# Side-chain substitutions in a minibinder against a bacterial cupin domain protein

The starting design is a 68-residue minibinder that rests two helices against a bacterial cupin domain protein. All structures and effects on binding described here come from computational prediction, not from experiment.

Target sequence: MAKKKTNLKSKTKTRRLKPPSRAGRAVWKRTASPAALQYIPWSSVPLEELNPLLQRQMVWGQEIMLARVLLKKGCIVPEHSHHNEQLTYIVEGALKFWIDGREIVVRAGETLCIPSNMPHKAEALADTVDLDVFCPPRSDWINKTDQYLREKK

Starting binder sequence: DEQLLLNIGSAAASVLYYKRKMAEEGPGSEDYPRYARYYNSAFDHWEMLLSRYLRERGQSLDFDKLRQ

Computed backbone of the complex, before any changes:
């Protein structure tokens, strides 16, 4: 028996065994529709004012939403929860979170990952540019059923 | 708690949205399993909030029946 560690490099050619055309692969996956490619500069996205201290804009695909949230100093995001997992990245400023029994200040360049269903409250400690990633997309934001953000103070 | 009621309302709207998307797509659509996952996740969240509210008032609901 010749045990050879030889020539696994030919695996790349083996993976291309029957791709004389990509059309053949497209036929056997014909029912799958790929997500459409979208180029969406922030300048083309409507900026929604929820209250005098809070504005946002959002883009989404099938599985993920990216939102750009503008908070003036002193803005309060009332305590709430949602089924979406959230990853927050602060571009500028700082948000103070009350979450999981703790107070956490997330500053420019820092992140916070908020699990599904975990209650949280936030306050902007300065004028803040906040990027939030949600999975799945926030349907309540898309459909404007997010009443907890629309109460004026 | 008015904030809790607002959060329950938002959660309910999400549940109804995903239910509608499932009906629009139909079980044969490749998007249906995704909307079904979202529906169940949104339903779990709504149930959590509403159960908390009802328990404080000595009330309960059969959420397994409602998940139809």

Binder helix 1 runs from target P78 and H80 across the stretch from S139 to E151. Helix 2 meets target Q62, E63, P136 and N117, and both helices touch the target's S81–H83 loop. Each round modifies the template, the best design so far, and is compared with it. Substitutions always refer to the binder.

## Round 1: S10T+S14T

S10T+S14T is expected to reduce affinity. In helix 1, S10 hydrogen-bonds to the backbone of target T145, and S14 to target S139. Threonine keeps the hydroxyl but adds a methyl branch, which may crowd one site. The variant has no reliable placement, so the responsible site is unknown.

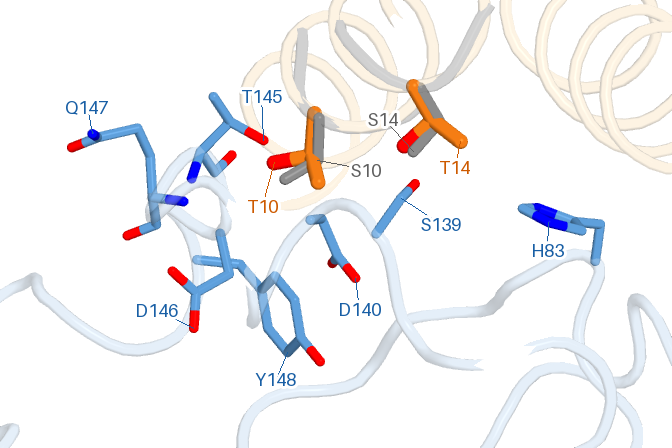
S10T+S14T overlaid on the template pose near target S139 and T145, with old side chains gray, new ones orange and target residues blue. These views use one predicted model apiece and draw its polar contacts as dashes; the discussion ignores those that don't recur across predictions.

## Round 2: R34L+H45R

The calculation disfavors R34L+H45R. In helix 2, R34 hydrogen-bonds to the target Q62 backbone, which leucine's side chain cannot do. H45 hydrogen-bonds to target S81 and H82 and rests against H83 and N117, a niche that may not suit a long arginine. The resulting pose is uncertain.

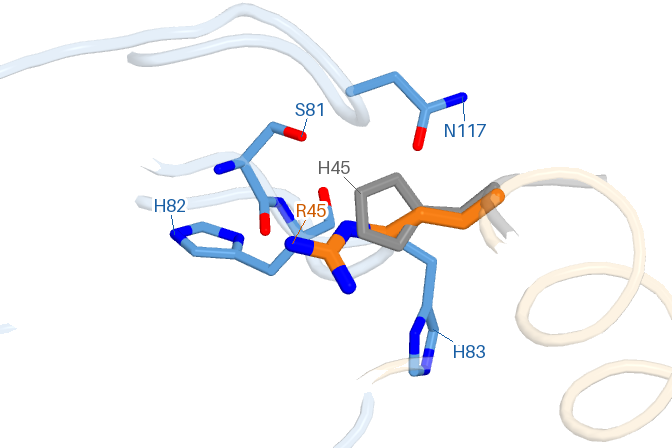
H45R overlaid on the template pose beside target S81–H83 and N117.

## Round 3: Y18S+Y38Q

Predicted binding is weaker with Y18S+Y38Q. Y18 in helix 1 contacts and hydrogen-bonds to target H83, while Y38 in helix 2 bonds to target E63 and covers P136. Losing both rings plausibly removes too much contact surface, and no dependable complex emerges.

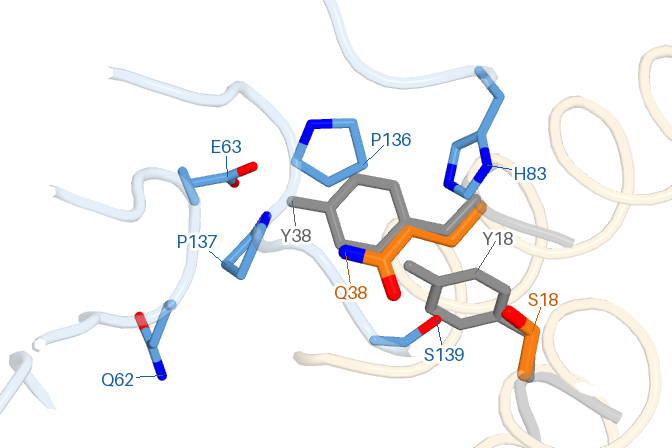
Y18S+Y38Q overlaid on the template pose near target E63, H83 and P136.

## Round 4: A42M+H45N

A42M+H45N ranks worse. A42 in helix 2 lies against target H83, where methionine may lack room. Asparagine can hydrogen-bond, but has less reach than H45 and no ring to lay against the target loop. The model cannot place this variant with confidence.

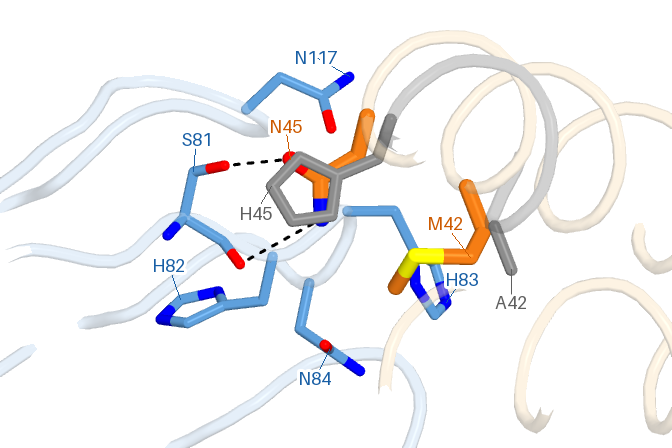
A42M+H45N beside target S81–N84 and N117.

## Round 5: A42I+L49F

By the model, A42I+L49F is less likely to bind. Isoleucine puts a branched group where A42 meets target H83, and phenylalanine enlarges helix 2's L49, which only grazes target S81. Crowding is possible at either site, but the pose is too uncertain to tell.

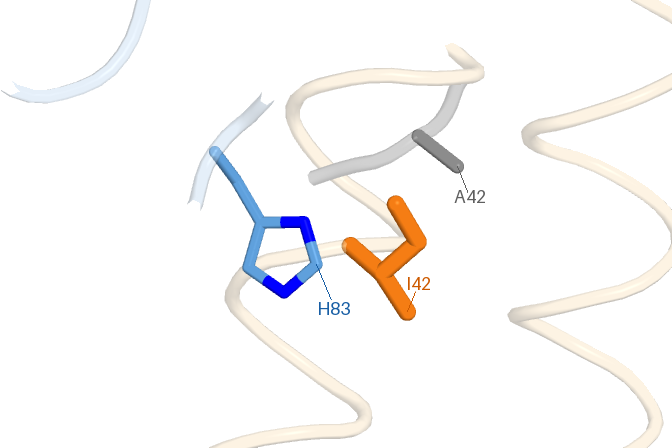
A42I beside target H83.

## Round 6: Y38H+H45D

Y38H+H45D is disfavored by the calculation and has no well-defined pose. Histidine at 38 may fall short of tyrosine's span from target E63 to P136. Aspartate at 45 places a negative charge by the backbone carbonyls of target S81 and H82, probably a poor replacement for a hydrogen-bond donor.

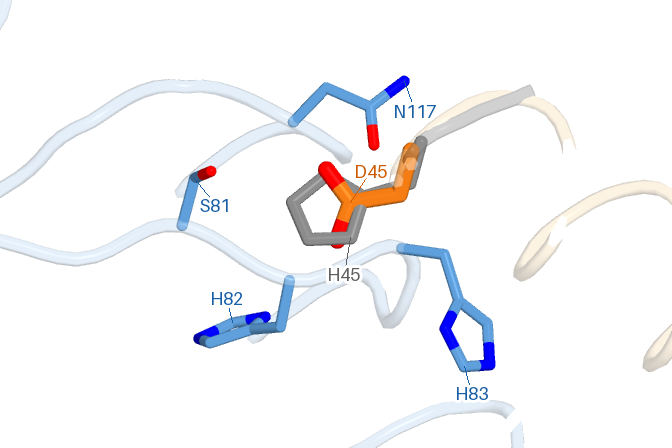
H45D overlaid on the template pose beside target S81–H83 and N117.

## Round 7: Y18L+E30Y

Y18L+E30Y is expected to enhance affinity greatly. L18 gives up tyrosine's hydrogen bond to target H83 and only brushes that residue. In the binder's loop, E30 had no persistent target contact, whereas Y30 lies against target R30. The pose shifts, and binder S41 now hydrogen-bonds to target H83.

The new ring may add an anchor, while the smaller leucine may let helix 2 settle against the target loop; their contributions cannot be separated. This variant becomes the template.

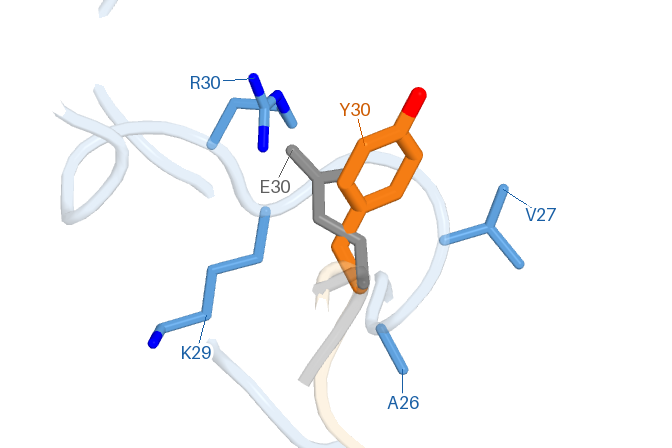
E30Y near target V27, K29 and R30, with the old binder overlaid on the new pose.

## Round 8: S14R+L18S

S14R+L18S ranks far worse, with no trustworthy pose. Arginine replaces the small hydroxyl group bonded to target S139 and may be too large there. Serine at 18 removes nonpolar surface beside target H83.

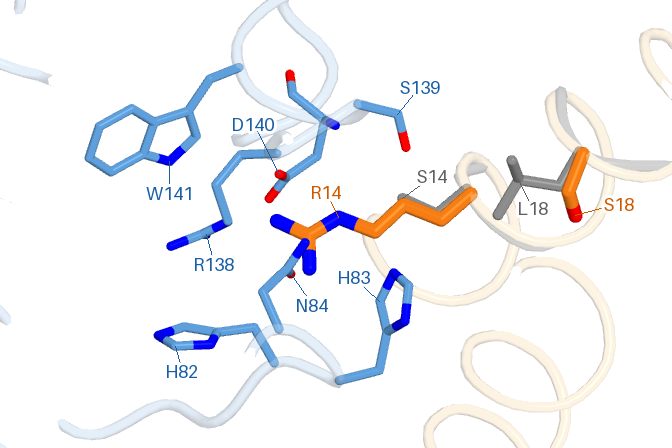
S14R+L18S overlaid on the template pose near target H83 and S139.

## Round 9: R34N+L49F

Predicted binding is much weaker with R34N+L49F. R34 now rests against target Q62 and E63, and asparagine lacks both its length and its positive charge. Phenylalanine again replaces the leucine skirting target S81. No convincing complex forms to distinguish the two effects.

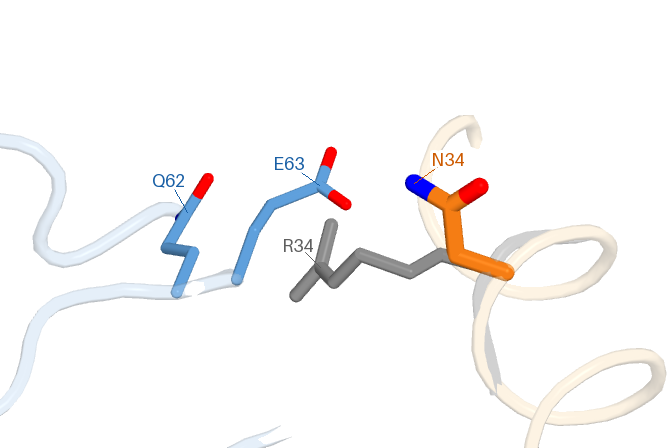
R34N overlaid on the template pose beside target Q62 and E63.

## Round 10: S14K+A42D

The calculation strongly disfavors S14K+A42D. Lysine puts a long cation in place of the serine bonded to target S139, and aspartate brings charge to alanine's contact with target H83. Either could be costly to bury, and the binder's placement becomes unreliable.

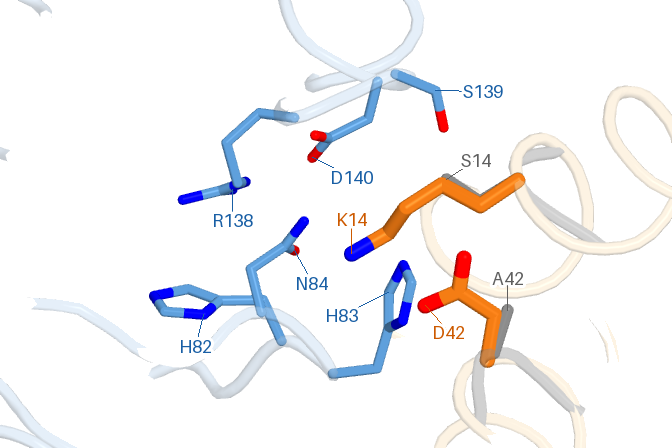
S14K+A42D overlaid on the template pose near target H83 and S139.

## Round 11: S29A+L49E

S29A+L49E ranks worse. Loop position 29 makes no lasting target contact as either residue. E49 gains a hydrogen bond to target S81, which leucine hardly reached. The contacts do not explain the decline, but a new hydrogen bond evidently does not guarantee a better prediction.

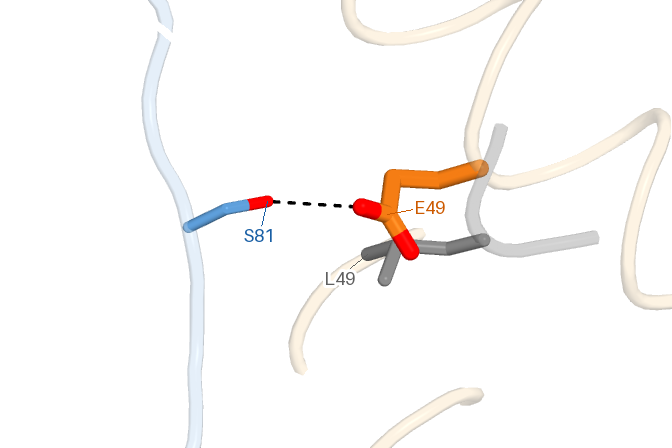
L49E beside target S81.

## Round 12: R34K+R37K

R34K+R37K is expected to reduce affinity sharply. In helix 2, R34 lies against target Q62 and E63, and R37 forms a salt bridge with E63. Lysine preserves the charge, yet the pose becomes uncertain, suggesting that arginine's reach or broad guanidinium group matters at one or both sites.

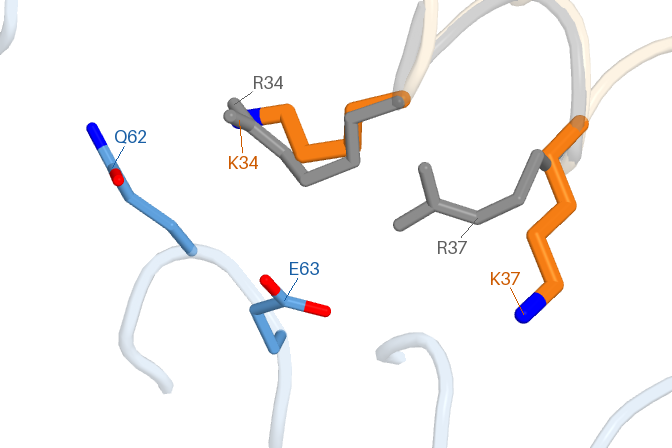
R34K+R37K overlaid on the template pose beside target Q62 and E63.

## Round 13: Y30E+S41M

Y30E+S41M is much less likely to bind, by the model. Restoring glutamate removes the ring that met target R30, and methionine cannot reproduce S41's hydrogen bond to target H83. Both contacts gained in round 7 are thus forfeited together, and no clear pose remains.

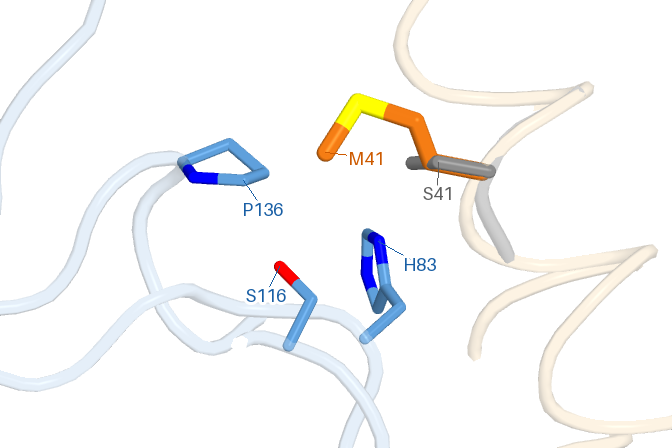
S41M overlaid on the template pose near target H83, S116 and P136.

## Round 14: E25Y+R34S

With E25Y+R34S, predicted binding is far weaker and the placement doubtful. E25 in helix 1 has no consistent target contact, so losing R34's long, charged side chain beside target Q62 and E63 is the likelier cause, although it is not isolated.

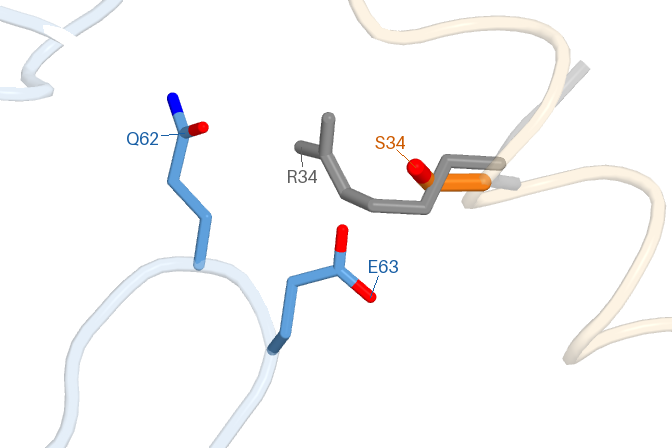
R34S overlaid on the template pose beside target Q62 and E63.

## Round 15: D31L+A42L

D31L+A42L ranks much worse and yields no credible pose. D31 makes no stable target contact, though it may help stabilize the start of helix 2. Leucine at 42 again adds bulk against target H83.

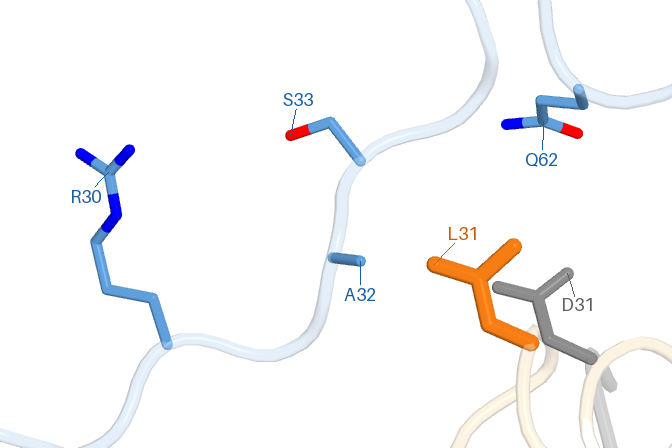
D31L near target R30, A32, S33 and Q62.

## Round 16: Y17R+A42L

Y17R+A42L is heavily disfavored by the calculation. Y17 in helix 1 lies across target S139 and N143, and arginine trades that flat ring for a flexible cation. The pose is again unresolved, and crowding by L42 at target H83 could account for the loss on its own.

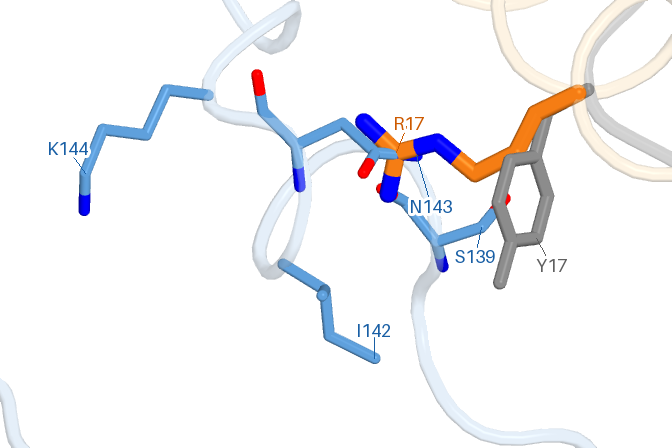
Y17R overlaid on the template pose near target S139 and N143.

## Round 17: S14T+Y38W

Predicted binding is stronger with S14T+Y38W. T14 loses serine's hydrogen bond to target S139 and only skims H83, S139 and D140. W38 gives up the hydrogen bond to target E63 but lies against E63, P136 and P137. Binder R34 leaves target Q62 and gains a salt bridge with E63.

The broader ring probably suits the nonpolar prolines, though neither substitution is tested alone. S14T is tolerated here, so round 1's loss may reflect S10T or the different template. Both substitutions are kept.

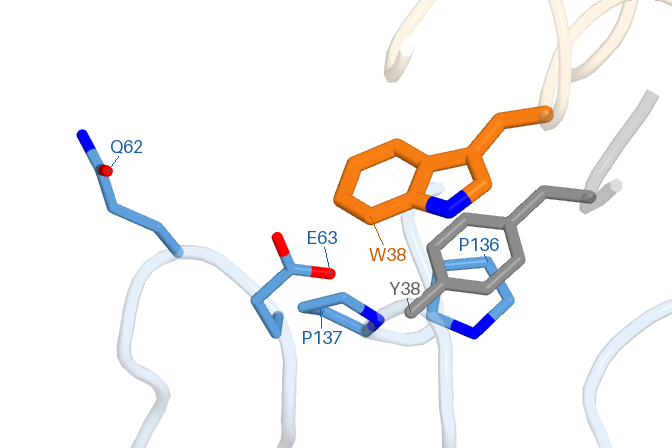
Y38W beside target Q62, E63, P136 and P137.

## The best design

The round 17 variant, carrying S14T+Y18L+E30Y+Y38W, is the best overall. It ranks far better than the start, and its predicted interface is confident.

Final binder sequence: DEQLLLNIGSAAATVLYLKRKMAEEGPGSYDYPRYARWYNSAFDHWEMLLSRYLRERGQSLDFDKLRQ

In this model, binder Y30 rests on target W28 rather than R30, and binder S10 also hydrogen-bonds to target D140.

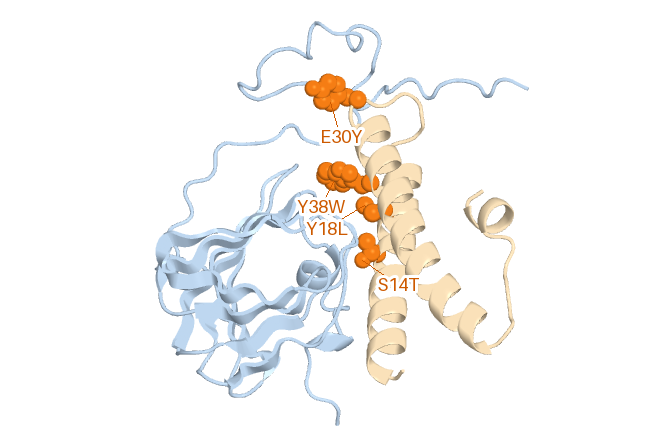
The final complex, with the target pale blue, the binder pale orange and side chains that differ from the start as orange spheres.

## What this target wants from a binder

Because substitutions come in pairs, each positional preference is an inference. At the target's S81–H83 loop, the predictions favor histidine at binder position 45, a small hydroxyl at 41 and alanine at 42. Near target E63 they favor arginines at 34 and 37, with a large aromatic ring at 38 covering target P136 and P137. They also favor tyrosine at 30, reaching target W28 or R30.

Along helix 1, the best-ranked design has serine at 10 bonding to target D140 and T145, a small residue at 14, tyrosine at 17 over target S139 and N143, and leucine at 18. Binder Q3, L6, N7, A13 and M48 also make contact but are never varied.

The predictions disfavor bulk or charge at 42, long cations at 14, shrinking 18 to serine, smaller side chains at 38, and replacing R34 or H45. Both favored variants give up hydrogen bonds while gaining aromatic contact, suggesting that close shape fit matters more here than any one of those bonds.